Researcher: A tyrosine on one of the target's helices stands out at this site, beside a strand and an acidic loop. The target is a nucleotidyltransferase domain-containing protein from Candidatus Desantisbacteria.

Target sequence: MKLFEEWQDRNEQGAKILKRCKAVLCDIVPNAELILYGSSARGKIDHESDIDILVLVNTLVDWNLTDTIRNAIYDISLEENVVISTIIREKSLWMSPDYCLLPLYQNINREGVMVK

Starting minibinder: MSIERYFRRLYRKVKRIMEQISESDPRLARRVKLYLEYMERLLEDGSFDPDDVRAAQYFYNYARRYLREYRSIQ

Backbone model:
Amino acid sequence: MKLFEEWQDRNEQGAKILKRCKAVLCDIVPNAELILYGSSARGKIDHESDIDILVLVNTLVDWNLTDTIRNAIYDISLEENVVISTIIREKSLWMSPDYCLLPLYQNINREGVMVK
Amino acid sequence: MSIERYFRRLYRKVKRIMEQISESDPRLARRVKLYLEYMERLLEDGSFDPDDVRAAQYFYNYARRYLREYRSIQ
């Protein structure tokens, strides 16, 4: 995975948006992890590109938690005028053998940026 | 910021997904077609209720996640 500080130096506005997302996520679920992936993680940010994020939590992911997280991120998406695409997973399941073979897991593990 | 502009951006993205999948995944294409019909009705009405725009975001997230998890994506 890539260092957030290096990505942030090239993407100051994007970093502000992601830090805002991280703060809201941590209010909902303590110790939530936020990982940027996709074209934005590769350094290709423009106003038409999605911000693709993976949210990892240490608790059960049920419908209520998913709905709460998505609504909070949607509010930021609207206020910042950027589409934020969100995947939410239990960290233990994400780190399991079943997930590690998926193309998305491998891409995030290679190119993802952990938001500090 | 304009909720209409945000919605129109989502609509374009869902429409592009439909173009990518229309022949390759008939079940997903059928579901995405229902999303597009719903969104097109909102465009005709010109009324962008925040709850309707939120529903459009859920449609987009569903379709986008499918492409990211099960297809090669750029």
């Amino acid at each position: 995975m890539k260092l957030f500080e290096e990505w942030q130096d090239r993407n100051e506005q994007g970093a502000k948006i992601l830090k805002r997302c991280k703060a809201v996520l941590c209010d909902i679920v303590p110790n939530a992890e936020l990982i940027l992936y996709g074209s934005s993680a590769r350094g290709k940010i423009d106003h038409e590109s999605d911000i693709d994020i993976l949210v990892l939590v240490n608790t059960l992911v049920d419908w209520n938690l998913t709905d709460t997280i998505r609504n909070a991120i949607y509010d930021i998406s609207l206020e910042e005028n950027v589409v934020i695409s969100t995947i939410i997973r239990e960290k233990s399941l994400w780190m399991s053998p079943d997930y590690c073979l998926l193309p998305l897991y491998q891409n995030i593990n290679r190119e993802g940026v952990m938001v500090k | 910021m304009s909720i209409e502009r945000y919605f129109r951006r989502l609509y374009r993205k869902v429409k592009r997904i439909m173009e990518q999948i229309s022949e390759s995944d008939p079940r997903l294409a059928r579901r995405v077609k229902l999303y597009l019909e719903y969104m097109e009705r909102l465009l005709e009405d010109g009324s962008f209720d925040p709850d309707d725009v939120r529903a459009a975001q859920y449609f987009y997230n569903y379709a986008r996640r499918y492409l990211r998890e099960y297809r090669s994506i750029q």

Modeller: That tyrosine is the target's Y74, and the binder approaches the site with its first and third helices. All structures and outcomes here are computed, not measured.

Researcher: In the model, does E69L, late in the binder's third helix, tighten or loosen the complex?

Modeller: It tightens it greatly and becomes the reference. The glutamate pairs with the target's R89 and lies against L104, whereas leucine rests on I87. This largely greasy patch probably suits a hydrocarbon better than a charge.

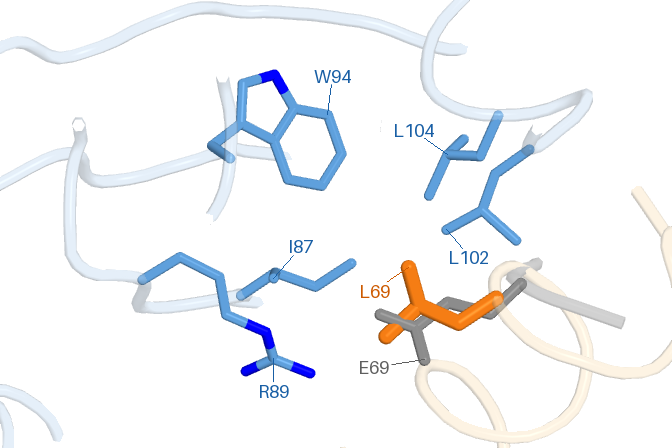
E69L near the target's I87, R89 and L104, with the old side chain gray, the new orange and target residues blue. In every panel, a dashed line is a polar contact in that particular model; the text follows the consensus of the predictions, so the two can differ.

Researcher: What consequence does I3V, in the first helix, have for binding?

Modeller: Predicted binding weakens, so the reference stays. Isoleucine grazes the target's L78, and valine grazes L78 and Y74. The binder's R9 loses its salt bridge to the target's E48, but the local contacts explain little.

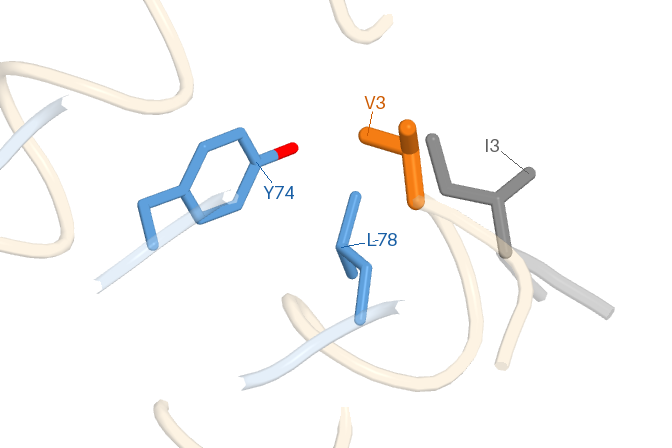
I3V beside the target's Y74 and L78.

Researcher: Could R68D, in the third helix, cost the binder some grip?

Modeller: No, the predicted grip tightens, and we keep it. Arginine pairs with the target's D52 and touches Y37 and L104. Aspartate gives up that salt bridge but hydrogen-bonds to Y37, perhaps a better fit for a short side chain.

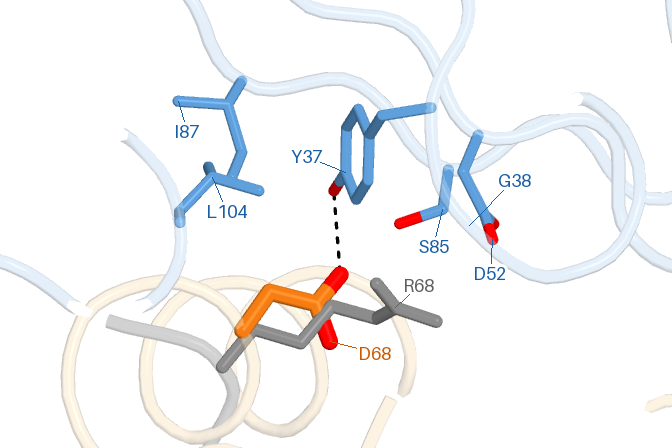
R68D with the target's Y37, D52 and L104.

Researcher: Does the third-helix mutant Y60R+R64N+R65S bind more tightly than the reference?

Modeller: No, predicted binding is far weaker. In the reference, the binder's Y60 contacts the target's D50 and V83, R64 pairs with D50 and D52, and R65 lies on I87. The mutant cannot be placed reliably, so its contacts are unknown and no single mutation can be blamed.

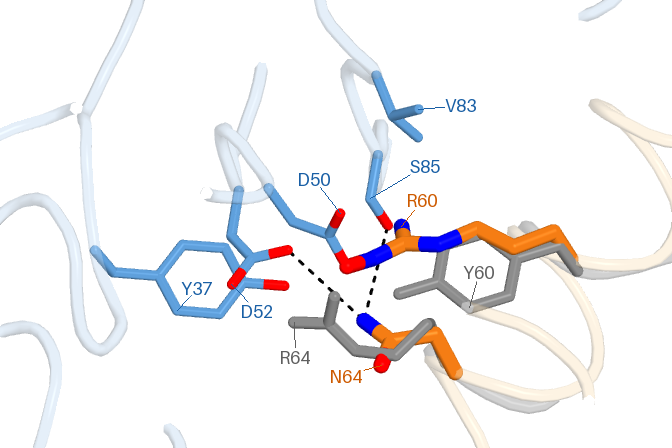
Y60R and R64N near the target's D50, D52 and V83.

Researcher: If S2Q+R64K+R65S were made, would binding suffer?

Modeller: No, it is predicted to improve, and all three carry forward. In the binder's opening loop, Q2 reaches the target's L78 backbone and N81, where serine had no lasting contact. K64 keeps the salt bridge to D52, though not D50. S65 still touches I87 while removing a positive charge near the target's R70 and R89. That relief may help, but the credit is shared.

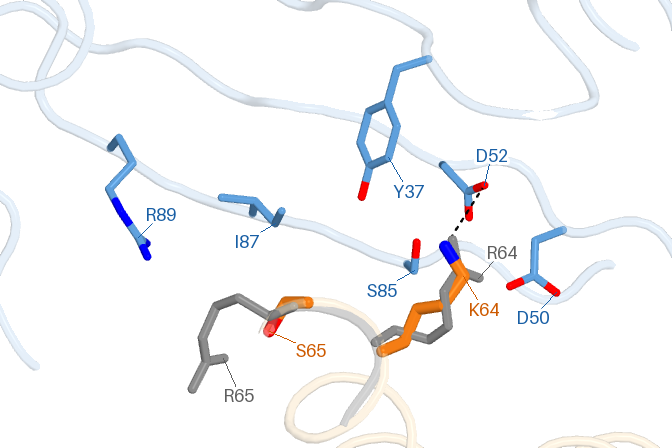
R64K and R65S near the target's D52, I87 and R89.

Researcher: Would Q2T tighten or loosen the grip?

Modeller: Neither, by the prediction, so glutamine stays. Threonine loses the contacts with the target's L78 and N81, suggesting that they contribute little.

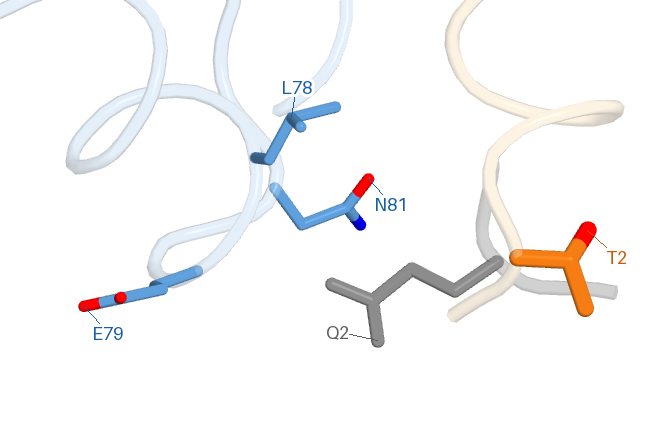
Q2T near the target's L78 and N81.

Researcher: Does I3V+L10K+Y60K, spanning both contact helices, tighten or loosen the modelled complex?

Modeller: It loosens it severely, leaving no trustworthy arrangement. In the reference, the binder's I3 meets the target's L78, while L10 and Y60 cover V83. Lysines around that hydrophobic residue are plausibly costly, though I3V also hurts alone.

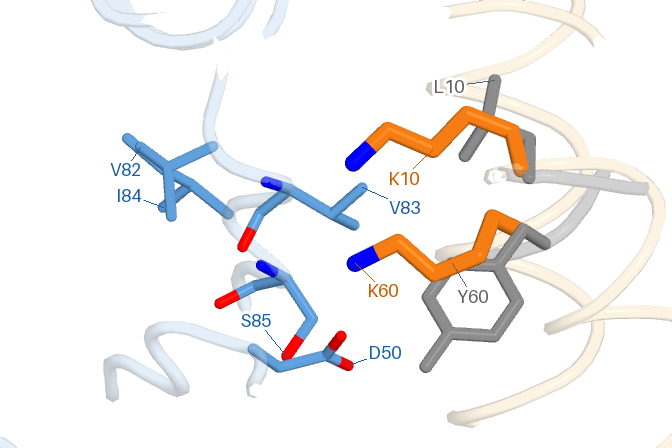
Y60K and L10K, overlaid on the earlier design's pose, near the target's D50 and V83.

Researcher: What does N61S, midway along the third helix, do to binding?

Modeller: Predicted binding becomes weaker. Both side chains hydrogen-bond to the backbone of the target's T86, but the binder's Y6 and R54 lose contacts with Y74. Making that bond with a shorter side chain may shift the binder.

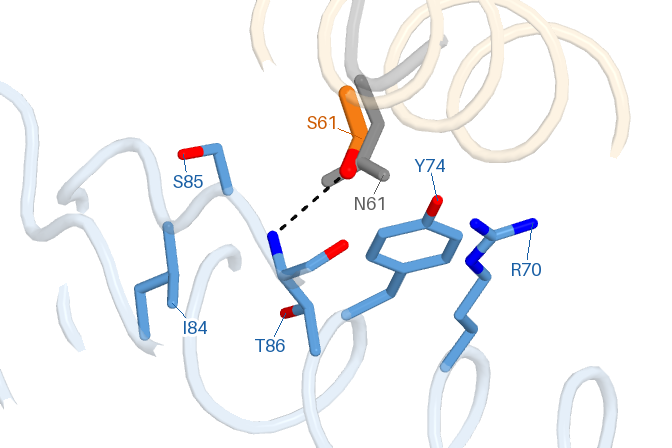
N61S beside the target's I84, S85 and T86.

Researcher: Could Q2D cost some grip?

Modeller: No, the modelled grip stays about as before. Aspartate drops glutamine's contacts with the target's L78 and N81, while the binder's M1 settles against L78.

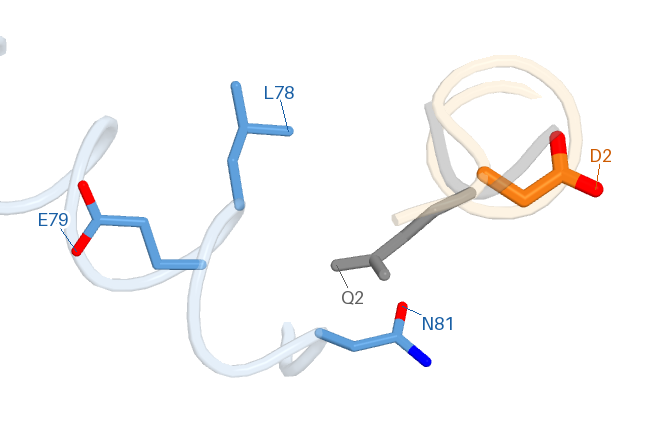
Q2D near the target's L78, E79 and N81.

Researcher: Does Q2R bind more tightly than the reference?

Modeller: No, predicted binding is essentially unchanged, and Q2 remains. Arginine loses glutamine's hydrogen bond and only brushes the target's L78 and E79. This position seems indifferent to charge.

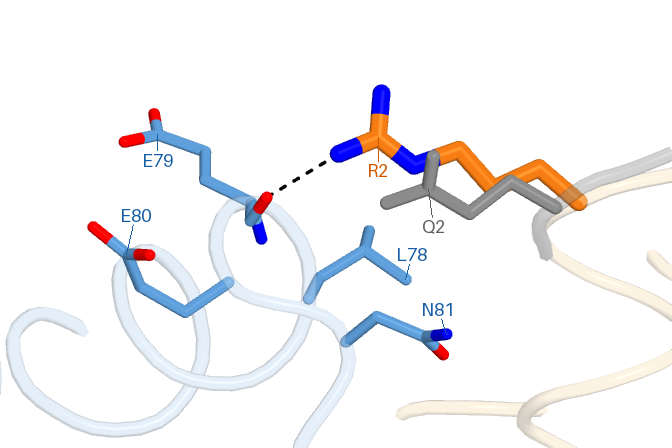
Q2R near the target's L78, E79 and N81.

Researcher: If Y6H were made in the first helix, would binding suffer?

Modeller: Yes, it would in the model. Tyrosine nestles among the target's Y74, S77, L78 and V83. Histidine preserves the hydrogen bond to S77 and touches L78 and V83, but misses Y74. A smaller, more polar ring probably fills this hollow less well.

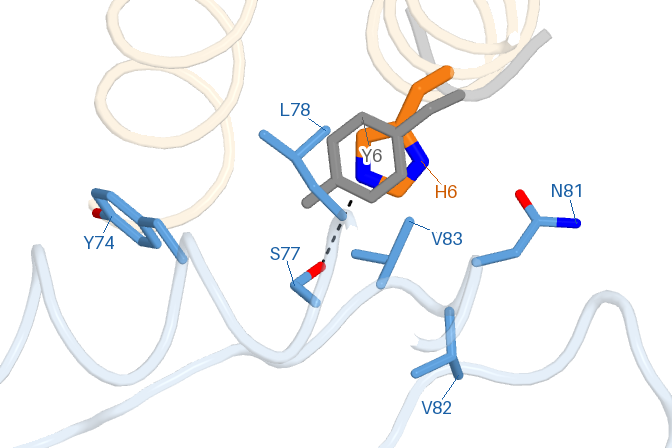
Y6H among the target's Y74, S77, L78 and V83.

Researcher: Would K64M tighten or loosen the grip?

Modeller: Loosen it, and sharply, in the prediction. Methionine is similar in size to lysine but cannot form its salt bridge with the target's D52, and merely skims S85. The charge appears to be what matters.

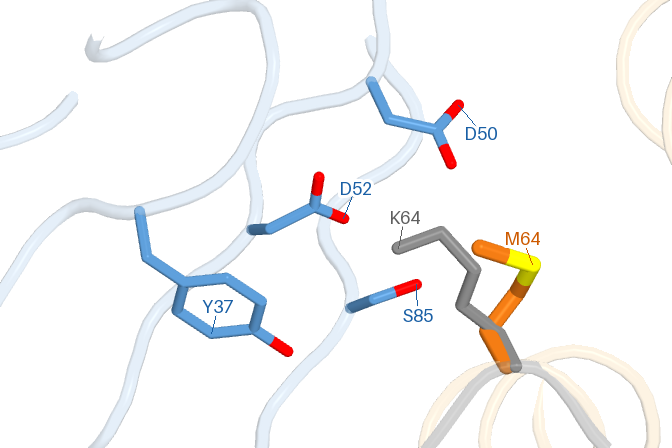
K64M near the target's D52 and S85.

Researcher: In the model, does R9K+K13S+V53I tighten or loosen the complex?

Modeller: It tightens it, giving a new reference. In the first helix, K9 keeps arginine's bond to the target's N81 backbone and adds one to the H47 backbone. S13 hydrogen-bonds to D50 in place of lysine's salt bridge, and the binder's R16 now pairs with D50. In the third helix, I53 only grazes the target's Y74, as valine did. The rearranged polar bonds may explain the gain, but no mutation is isolated.

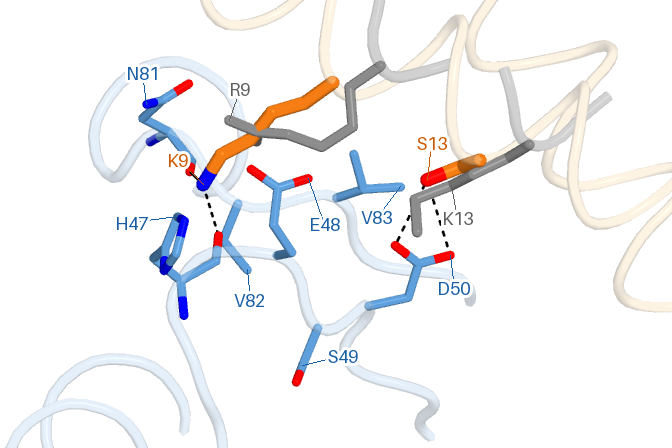
R9K and K13S beside the target's H47, D50 and N81.

Researcher: What consequence does I3G+Q57A+Y62E have?

Modeller: Hardly any for predicted binding, so the reference stands. G3 keeps only faint contact with the target's L78. In the third helix, A57 still meets Y74 but loses glutamine's bond to the I84 backbone, while E62 gains a salt bridge to R70 where tyrosine had no regular partner. Gains and losses may cancel.

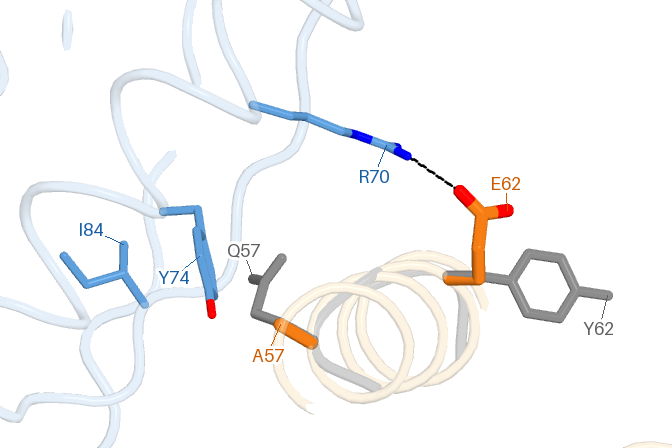
Q57A and Y62E near the target's R70, Y74 and I84.

Researcher: Could I3G+Y6F+Y58N cost the binder some grip?

Modeller: No, the computed grip holds about level, and nothing is carried over. F6 fills the same hollow as tyrosine without bonding to the target's S77, so the ring seems more important than the hydroxyl. G3 again retreats from L78, and N58, in the third helix, gives up tyrosine's contacts with R70 and N71.

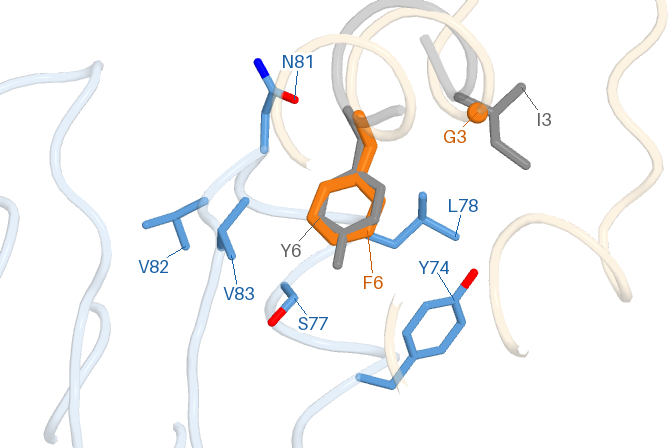
Y6F and I3G near the target's Y74, S77 and L78.

Researcher: Does Y6F+N61S+S72A bind more tightly than the reference?

Modeller: No, predicted binding is weaker. F6 here loses touch with the target's Y74, and S61 lacks asparagine's bond to T86. At the third helix's end, A72 touches the target's P103 as serine did. N61S is the likeliest cause, since it also hurts alone.

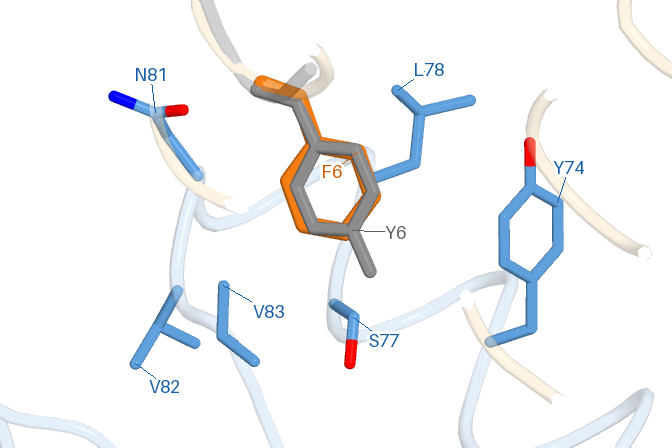
Y6F among the target's Y74, S77, L78 and V83.

Researcher: If Y6H+Q57K+Y60M were made, would binding suffer?

Modeller: Yes, badly, according to the model. H6 loses tyrosine's contacts with the target's Y74 and V83 and its bond to S77. K57 retains glutamine's contacts and adds a bond to S77. M60 still covers V83 and S85 but cannot hydrogen-bond to D50. Weakening both tyrosine sites probably compounds the damage.

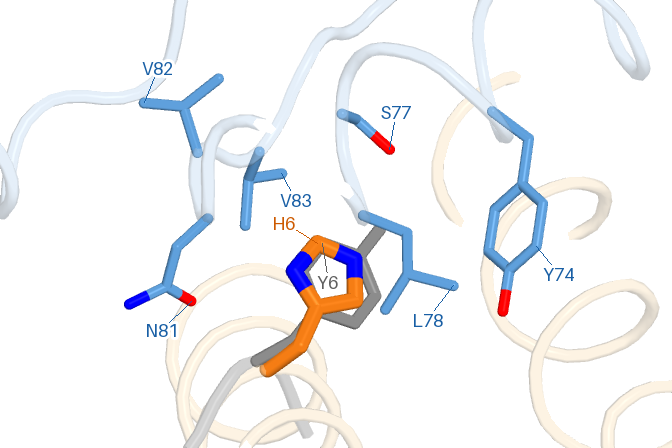
Y6H near the target's Y74, L78 and V83.

Researcher: Which design comes out best overall?

Modeller: The one with S2Q+R9K+K13S+V53I+R64K+R65S+R68D+E69L, which is confidently placed and predicted to bind far better than the start.

Final sequence: MQIERYFRKLYRSVKRIMEQISESDPRLARRVKLYLEYMERLLEDGSFDPDDIRAAQYFYNYAKSYLDLYRSIQ

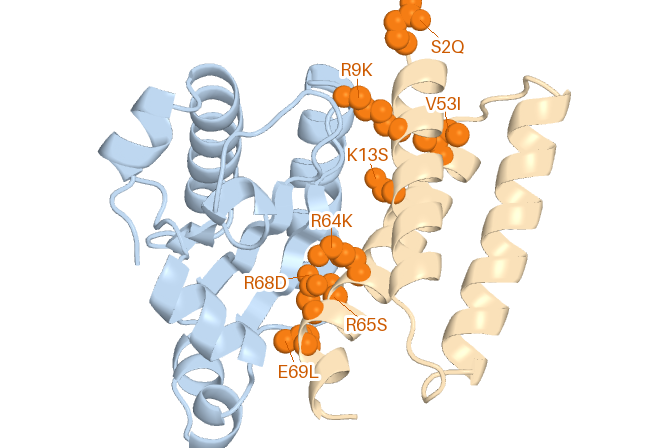
The whole final complex, target pale blue and binder pale orange, with side chains that differ from the start as orange spheres.

Researcher: So what does this target want from a binder?

Modeller: The predictions favor a positive charge at binder position 64, facing the target's D52, and leucine at 69, which in the final design meets I87, W94 and L104. They favor a large aromatic ring at 6, beside the target's Y74, L78 and V83, asparagine at 61 for the T86 backbone, and aspartate over arginine at 68, beside Y37.

Evidence from combined mutations supports tyrosine at binder position 60, spanning the target's V83 and D50, leucine at 10, hydrogen-bond donors along the first helix for the acidic loop, and a small neutral residue at 65. Position 2 tolerates varied polar residues.

The predictions argue against removing the charge at binder position 64, histidine at 6, serine at 61, valine at 3 and, less certainly, crowding the target's V83 with charged side chains.